How a nanobody meets a Bacillales phosphatase: swaps and their predicted effects

The target is an acid phosphatase of the HAD family from Bacillales; the sequence shown may be one domain of it. The binder is a nanobody, a single antibody domain that reaches its target mainly through three loops, CDR1, CDR2 and CDR3. Everything here, structures and outcomes alike, comes from a structure prediction model; binding was never measured.

Target sequence: KNKRKHKYASALDLEETVLDNSPYQGYASRHNKSFPEGWHEWVQAAKAKPVYGAKEFLKYADKKGVDIYYISERDKEKDLKATHKNLKQQGIPEAKKSHILLKGKDDKSKESGRQIVQKDHKLVMLFGDHLLDCT
Starting nanobody sequence: QVQLVESGGGLVQPGGSLRLSCAASGSISIFVILGWYRQAPGEQRESVASMLLRGMTNYADSVKGRFTISRDNAKNTVALQMNSLKPEDTAVYYCHAGRVPDDDLVEYWGQGTQVTVSS

Co-folded model of the target and the binder:
């Protein structure tokens, strides 16, 4: 089942490709706030909609056998439960907690999540029928 | 059916710049995949730059740092800014788009625009 270095995965940025956080951006603008003010509360609400087309594309990638991991600078300790809830409620494939790689206390960036995936996978991105190396 | 039409190709000297534009006959917001491919004589068509969903990009190693893909949803266009052009960039450039309406990929291609980099 597990063939190291030949098991393909995509590591997708939650905030740029999967979830639409524009309501937070509008709230922050209207109240003269800047990130991270109000961000935790937005995340805890678990109300982000998918970016247009994201759910359909992710279902296609899942159907093609690409493992999908979701990476984010969201706080792992505080935000994992709400993030998992948000993804499940929106029907996002492969949204189990082990595939949601958030920023831990000692992590500096999303790069830690990508490195975790790379230990057992080749990072790729599906463009049409072509898998492109995204390492 | 969506139609894609490229423009902005032409002849340019090495080191020069060109901006390719791809106009869609309908909204590009329906596409989860947007990209540019190129094909030189005798070569296979190759990916140059791609954009997934609303912002994840991928570039061929040979063009990284020199080319930039972008989209304008209001104008329904996809652009490729090409800087520091080299003779090796000479090719026909094709606009590419894809969507997944019901678990299957549907892809669209333009007819291509010629880019020639020559002194």
């Amino acid at each position: 089942k597990n063939k190291r270095k030949h098991k393909y995965a995509s590591a997708l940025d939650l905030e740029e490709t999967v979830l639409d956080n524009s309501p937070y951006q509008g709230y922050a603008s209207r109240h003269n706030k800047s990130f991270p003010e109000g961000w935790h509360e937005w995340v805890q609400a678990a109300k982000a909609k998918p970016v247009y087309g994201a759910k359909e594309f992710l279902k296609y990638a899942d159907k093609k056998g690409v493992d999908i991991y979701y990476i984010s600078e969201r706080d792992k300790e505080k935000d994992l439960k709400a993030t998992h809830k948000n993804l499940k409620q929106q029907g996002i494939p492969e949204a189990k907690k082990s595939h949601i790689l958030l920023k831990g206390k000692d992590d500096k960036s999303k790069e830690s999540g990508r490195q975790i995936v790379q230990k057992d996978h080749k990072l790729v991105m599906l463009f049409g029928d072509h898998l492109l190396d995204c390492t | 059916q969506v139609q894609l039409v490229e423009s902005g190709g032409g002849l340019v000297q090495p080191g020069g710049s060109l901006r390719l534009s791809c106009a869609a006959s309908g909204s590009i917001s329906i596409f989860v995949i947007l990209g540019w491919y190129r094909q030189a004589p005798g070569e296979q068509r190759e990916s140059v730059a791609s954009m997934l969903l609303r912002g994840m990009t991928n570039y061929a190693d040979s063009v990284k740092g020199r080319f930039t893909i972008s989209r304008d949803n209001a104008k329904n266009t996809v652009a490729l800014q090409m800087n520091s052009l080299k003779p090796e960039d000479t090719a026909v450039y094709y606009c590419h788009a894809g969507r997944v309406p019901d678990d299957d990929l549907v892809e669209y291609w333009g007819q291509g625009t010629q880019v020639t980099v020559s002194s």

Residues are numbered sequentially along each chain shown. The target's site combines helices, strands and loops. Greasy and aromatic residues, including target Tyr52, Phe57, Tyr60, Met125 and Phe127, lie among acidic ones such as Glu16, Asp20 and Asp129, with Lys63 nearby. In the starting model, CDR1 and CDR2 cover much of the greasy surface, while CDR3 reaches Tyr60 and Lys63. Each trial below alters the best design so far.

Problem: In CDR1, the swap is Ile30 to Val, which trims a greasy side chain slightly. Does the lost bulk matter?

Solution: Predicted affinity is essentially unchanged, and the best design so far stays as it was. Binder Ile30 rests against target Tyr52, whereas Val30 only grazes it. This contact probably contributes little, since weakening it costs nothing visible.

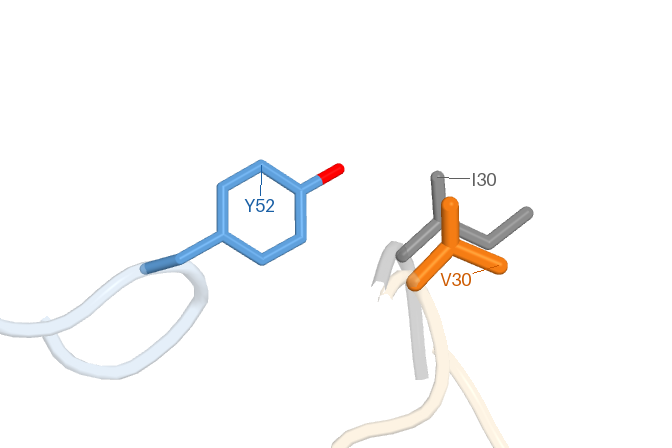
Close-up of Ile30 to Val, old side chain gray and new one orange, with target Tyr52 in blue. Only one of the repeated predictions is pictured each time, with dashes for its possible hydrogen bonds; the text goes by what most predictions agree on, which may be fewer bonds.

Problem: In CDR3, the swap is Glu107 to Gln, which removes a negative charge but keeps a similar size. What does neutrality bring?

Solution: The swap is predicted to be tolerated, with no clear gain, so it is not carried forward. Binder Glu107 sits near target Asp129, a like charge; Gln107 instead touches target Leu132. The pose also shifts, and binder Leu52 and Met56 lose contact with target Met125. Relief from repulsion may be offset by those losses.

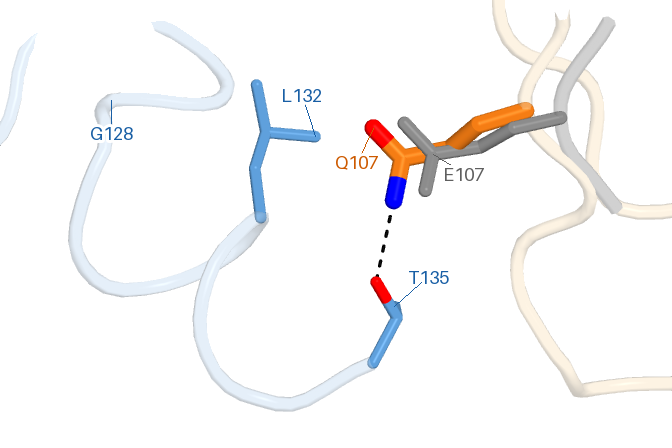
Close-up of Glu107 to Gln, with target Gly128, Leu132 and Thr135.

Problem: Two swaps come together: Ser50 to Leu in CDR2 and Leu105 to Pro in CDR3. Can both loops take the change?

Solution: The pair is predicted to bind far more weakly and is dropped. Binder Ser50 had touched target Phe127, and Leu105 had touched target Tyr60 and Gly128. The model finds no reliable placement for the variant, so no new contacts can be read. Proline's stiffness may disturb CDR3, but the pair does not show which swap is responsible.

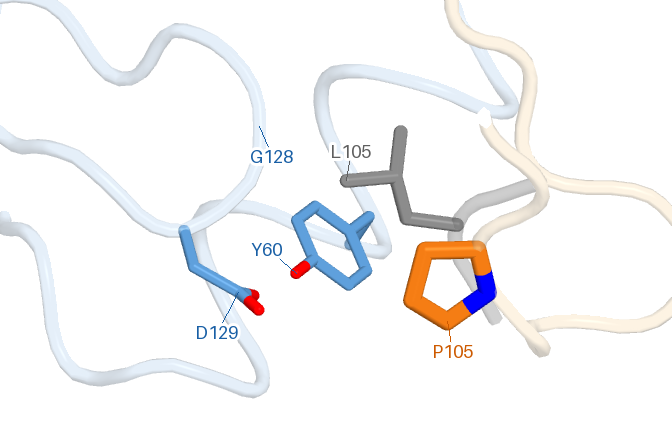
Close-up of Leu105 to Pro, the variant laid onto the earlier design's pose, with target Tyr60, Gly128 and Asp129.

Problem: In CDR2, the swap is Asn58 to Arg, giving a longer, positively charged side chain. Is there a use for that reach?

Solution: Predicted affinity rises, and Arg58 joins the best design so far. Binder Asn58 touches only target Phe127. Arg58 keeps that contact, adds target Leu132 and Cys134, and its side chain hydrogen-bonds to the backbone of target Asp133. The added length and polarity plausibly explain the gain.

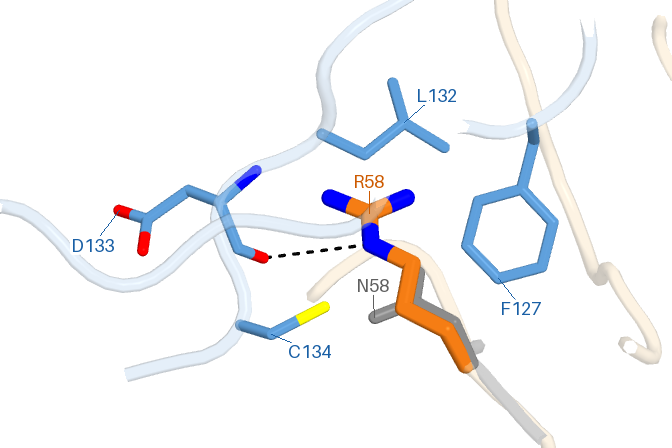
Close-up of Asn58 to Arg, with target Phe127, Leu132, Asp133 and Cys134.

Problem: Ser29 to His in CDR1 is paired with Arg54 to Tyr in CDR2. How does the site receive two new rings?

Solution: Predicted affinity falls steeply, and neither swap is kept. Binder Ser29 barely meets target Tyr52, but Arg54 forms a salt bridge with target Asp20 and lies against Val51. Tyrosine cannot replace that positive charge, a possible cause. The variant's position is too uncertain to show more or to separate the two swaps.

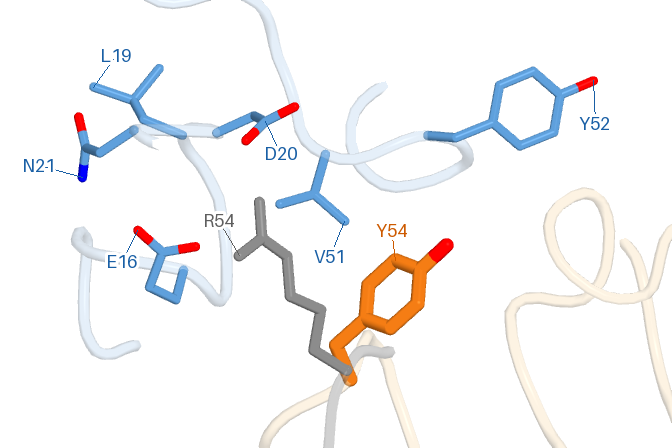
Close-up of Arg54 to Tyr, with target Glu16, Leu19, Asp20, Asn21, Val51 and Tyr52.

Problem: Arg58 goes back to Asn in CDR2, while Val106 to Tyr adds a large ring in CDR3. What follows?

Solution: The pair is predicted to destabilize the complex severely, so Arg58 and Val106 remain. Arg58 had its hydrogen bond to the target Asp133 backbone, while Val106 had no steady target contact. Losing arginine's reach may contribute, but the starting design also had Asn58, so that alone hardly explains so large a drop. No dependable pose emerges to clarify it.

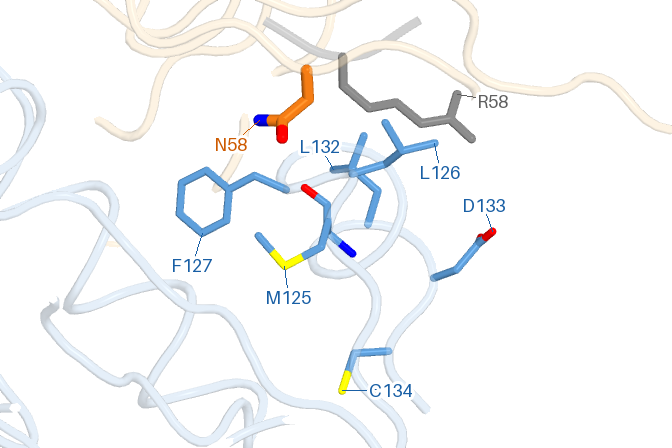
Close-up of Arg58 to Asn, with target Met125, Leu126, Phe127, Leu132, Asp133 and Cys134.

Problem: Ile30 to Thr in CDR1 comes with Met56 to Gln in CDR2, both making greasy positions more polar. Does the surface accept this?

Solution: The combination is predicted to be highly damaging and is rejected. Binder Ile30 only brushes target Tyr52, whereas Met56 contacts target Leu12, Thr17 and Met125. Reduced greasy contact is a plausible reason, though the model gives no trustworthy pose and the pair cannot assign blame.

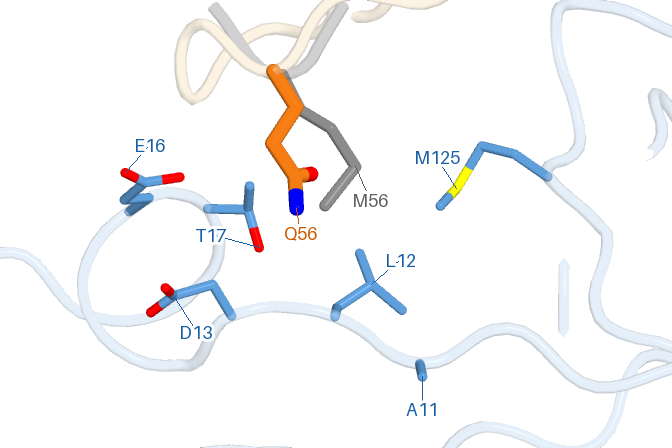
Close-up of Met56 to Gln, the variant laid onto the earlier design's pose, with target Ala11, Leu12, Asp13, Glu16, Thr17 and Met125.

Problem: Two CDR2 swaps are combined, Arg54 to Tyr and Met56 to Gln. Can the loop carry both?

Solution: This variant is predicted to bind much more weakly, and the best design so far is unchanged. At stake are binder Arg54's salt bridge with target Asp20 and Met56's contacts with target Leu12, Thr17 and Met125. Loss of charge pairing and greasy contact may both matter; with the pose unresolved, their shares are unknown.

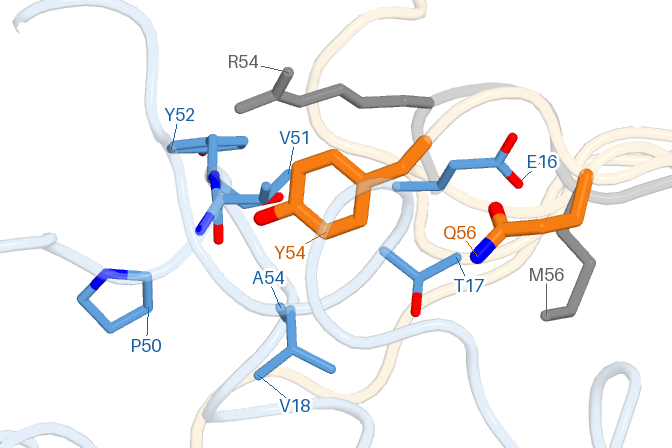
Close-up of Arg54 to Tyr and Met56 to Gln, the variant laid onto the earlier design's pose, with target Glu16, Thr17, Val18, Pro50, Val51, Tyr52 and Ala54.

Problem: Now Met56 to Gln is tried by itself. What does this CDR2 position do alone?

Solution: Predicted affinity is far lower, so Met56 stays. With no other swap present, the drop belongs to this one in this design. Glutamine is more polar than methionine and may suit the greasy contacts with target Leu12 and Met125 less well, but the variant has no well-defined pose to confirm that.

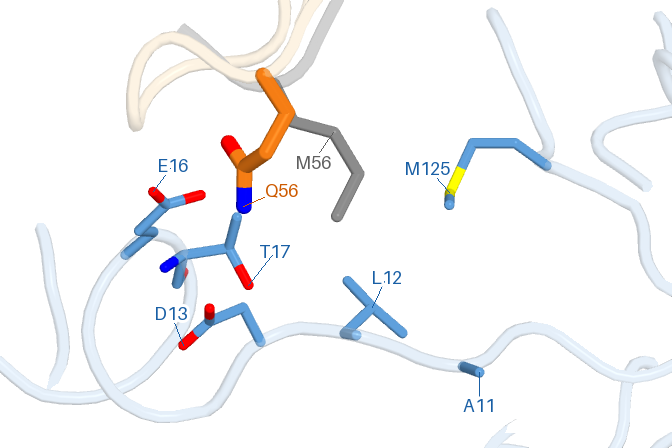
Close-up of Met56 to Gln alone, the variant laid onto the earlier design's pose, with target Ala11, Leu12, Asp13, Glu16, Thr17 and Met125.

Problem: In CDR2, Gly55 to Arg adds a positive side chain and Arg58 to Lys exchanges one positive residue for another. Is the balance altered?

Solution: Predicted affinity stays about level, and the pair is not adopted. Binder Arg55 meets target Glu16, where Gly55 had no steady contact. Lys58 keeps target Phe127 but loses Leu132, Cys134 and the hydrogen bond to the Asp133 backbone. The new opposite-charge contact may compensate for those losses.

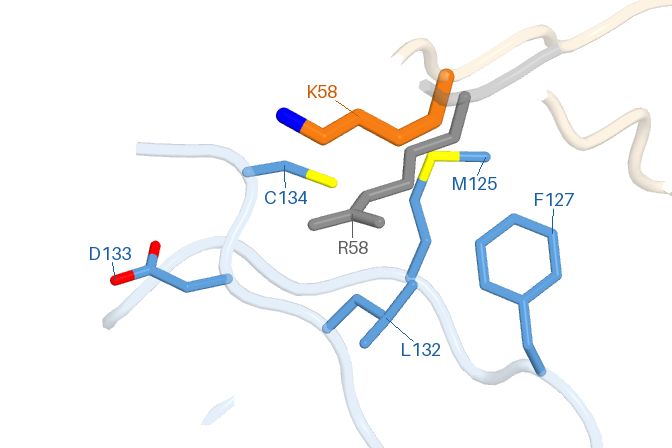
Close-up of Arg58 to Lys, with target Met125, Phe127, Leu132, Asp133 and Cys134.

Problem: CDR1 receives Ser29 to His and Ile33 to Met together. Can this loop make more of the surface?

Solution: The pair is predicted to stabilize the complex greatly, and both swaps enter the best design so far. Binder His29 now rests on target Tyr52, which Ser29 barely met. Met33 keeps target Phe127 and exchanges Phe57 for Gly128, while binder His96 gains Phe127. An aromatic ring beside Tyr52 may help, but the two swaps are not separated, and some CDR2 contacts are lost.

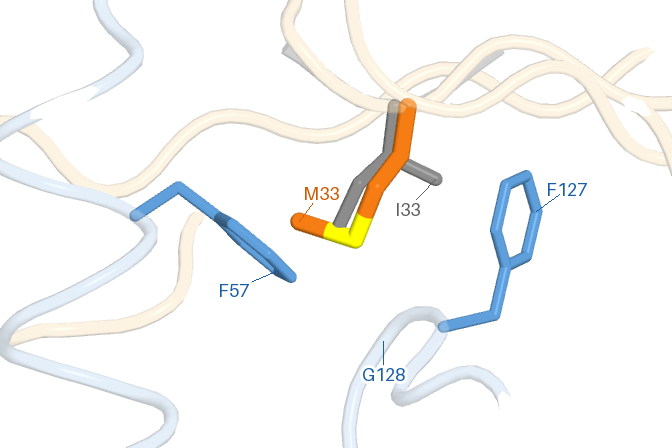
Close-up of Ile33 to Met, with target Phe57, Phe127 and Gly128.

Problem: Ser50 to Arg in CDR2 is joined by Leu105 to Ala in CDR3. Can one side chain grow while another shrinks?

Solution: Predicted affinity drops sharply, and both swaps are discarded. Binder Ser50 touches target Phe127; Leu105 touches target Tyr60, Gly128 and Asp129. Alanine is too small to replace all of leucine's bulk, a possible factor. Without a settled pose, the effect of Arg50 remains unknown.

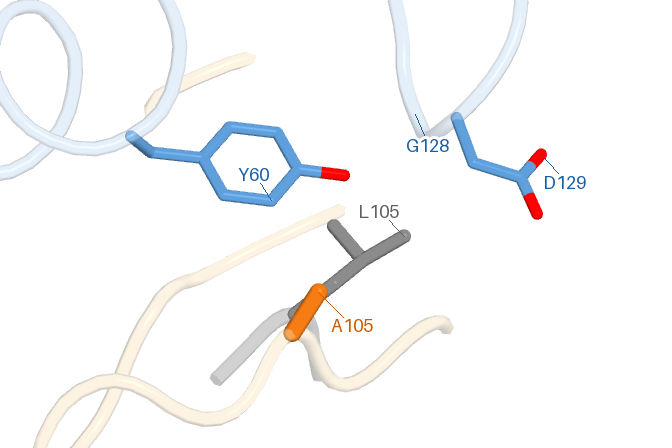
Close-up of Leu105 to Ala, the variant laid onto the earlier design's pose, with target Tyr60, Gly128 and Asp129.

Problem: Arg58 to Ser in CDR2 accompanies His96 to Val in CDR3. Are the smaller side chains enough?

Solution: The pair is predicted to bind more weakly, so it goes no further. Binder Ser58 still touches target Met125 and Leu132 but loses Cys134 and the hydrogen bond to the Asp133 backbone. Val96 keeps its contact with target Phe127. The shorter Ser58 is a likely contributor, though the swaps were made together.

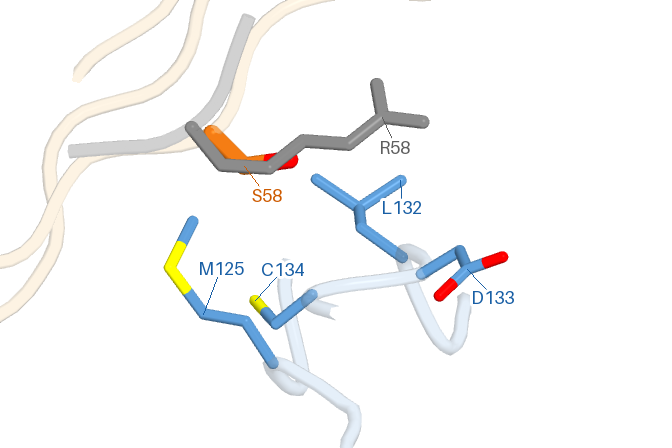
Close-up of Arg58 to Ser, with target Met125, Leu132, Asp133 and Cys134.

Problem: Gly55 to Arg and Met56 to Gln are combined in CDR2. How do these neighbors behave in the present design?

Solution: The pair is predicted to be advantageous and becomes part of the best design so far. Binder Arg55 meets target Glu16, an opposite charge. Gln56's side chain hydrogen-bonds to the backbone of target Ala11 and Asp13 while touching Leu12 and Met125. Those polar contacts may explain the gain. Gln56 failed alone earlier, but CDR1 has since changed too, so what makes it acceptable here is unresolved.

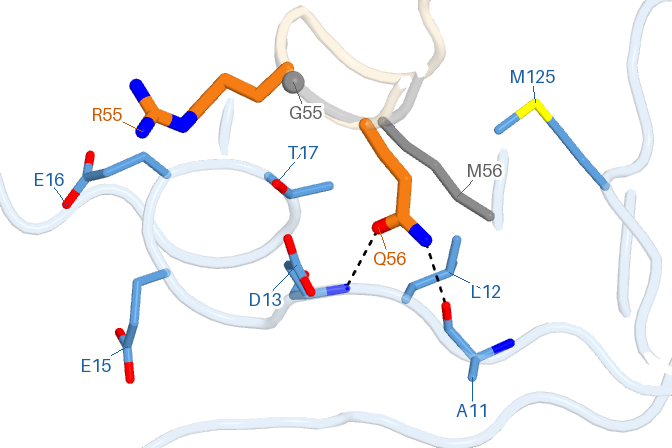
Close-up of Met56 to Gln and Gly55 to Arg, with target Ala11, Leu12, Asp13, Glu15, Glu16, Thr17 and Met125.

Problem: Met33 to Ile in CDR1 and Arg58 to Asn in CDR2 both restore starting residues. Does the improved design still need the replacements?

Solution: Predicted affinity is much lower, and Met33 and Arg58 are retained. Binder Ile33 keeps target Phe57 but loses Phe127; Asn58 merely grazes target Val124, without arginine's hydrogen bond to the Asp133 backbone. The pose shifts, and a new salt bridge from binder Asp104 to target Lys63 does not rescue it. Lost reach at 58 may contribute, but the pair leaves the shares open.

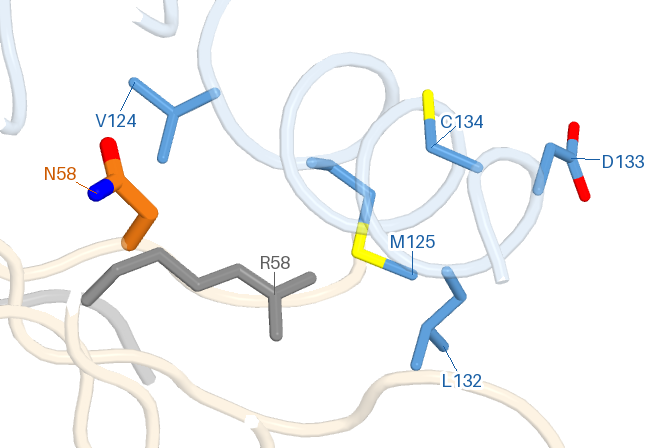
Close-up of Arg58 to Asn, with target Val124, Met125, Leu132, Asp133 and Cys134.

Problem: CDR1 takes two larger rings, Val32 to Tyr and Leu34 to Trp. Is there room?

Solution: The swaps are predicted to be severely damaging together, and neither is kept. Binder Tyr32 retains target Phe57 but loses Gly53, and Trp34 touches Phe127 no better than Leu34 did. Binder His29 also loses target Tyr52. The added bulk may disturb CDR1, though which ring matters more is unclear.

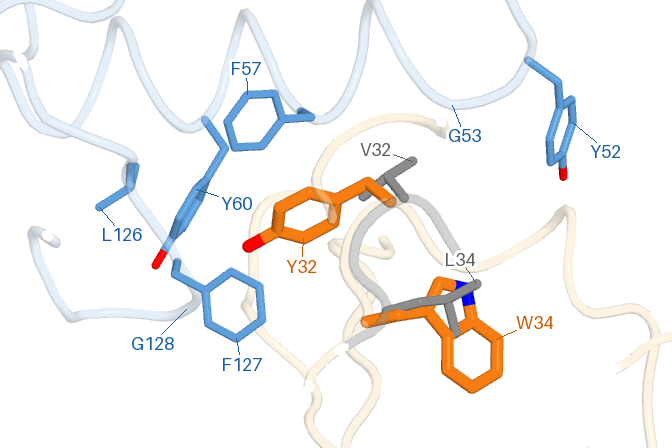
Close-up of Val32 to Tyr and Leu34 to Trp, with target Tyr52, Gly53, Phe57, Tyr60, Leu126, Phe127 and Gly128.

Problem: In CDR2, Leu53 to Val and Arg54 to Thr shorten two adjacent side chains. Can the loop hold its contacts?

Solution: The complex is predicted to be strongly destabilized, and the best design so far stands. Binder Val53 keeps target Phe57 and gains Gly53 but loses Thr17 and Ala54. Thr54 exchanges Val51 for Phe57, and Gln56 loses its hydrogen bond to the Ala11 backbone. Reduced reach may be the cause, with the two swaps inseparable.

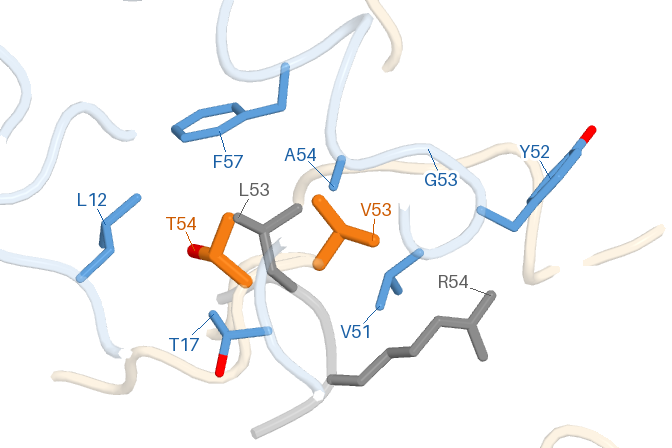
Close-up of Leu53 to Val and Arg54 to Thr, with target Leu12, Thr17, Val51, Tyr52, Gly53, Ala54 and Phe57.

The overall best is the design with His29, Met33, Arg55, Gln56 and Arg58. It is predicted to bind far more tightly than the start, in a confidently modelled pose.

Final nanobody sequence: QVQLVESGGGLVQPGGSLRLSCAASGSIHIFVMLGWYRQAPGEQRESVASMLLRRQTRYADSVKGRFTISRDNAKNTVALQMNSLKPEDTAVYYCHAGRVPDDDLVEYWGQGTQVTVSS

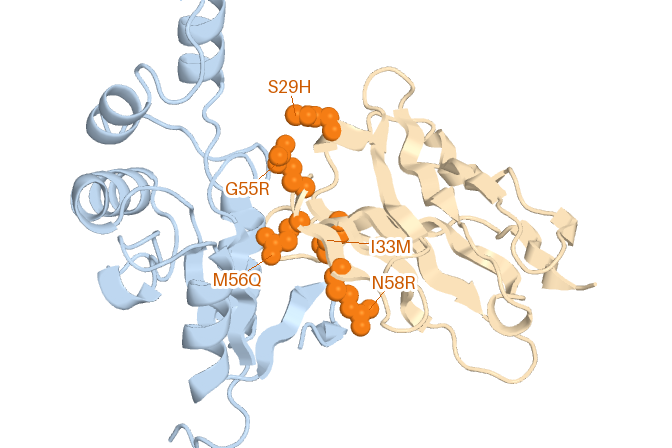
The whole final complex, target pale blue and binder pale orange, with side chains that differ from the start as orange spheres.

What does this target want from a binder? The predictions favor a broad greasy surface from CDR1 and CDR2, with polar side chains reaching its edges. At binder position 58, a long arginine is the best-supported choice: it improved the design alone, and contacts Leu132, Cys134 and the Asp133 backbone. Lysine held level only alongside Arg55. In CDR1, His29 near Tyr52 and Met33 near Phe127 are favored as a pair, while Val32 is best left small, since larger rings at 32 and 34 failed together.

In CDR2, Leu53 suits the surface around Thr17, Ala54 and Phe57, and Arg54 is worth keeping, though its replacements were never tested alone. Arg55 offers a positive charge to Glu16. Position 56 depends on context: methionine served the earlier design, while glutamine works beside Arg55 in the improved one. In CDR3, Leu105 is a prudent choice near Tyr60 and Gly128; proline and alanine both failed, but each time with a change at Ser50. The predictions advise against giving up reach at 58 or assuming that a swap will act the same way in every design.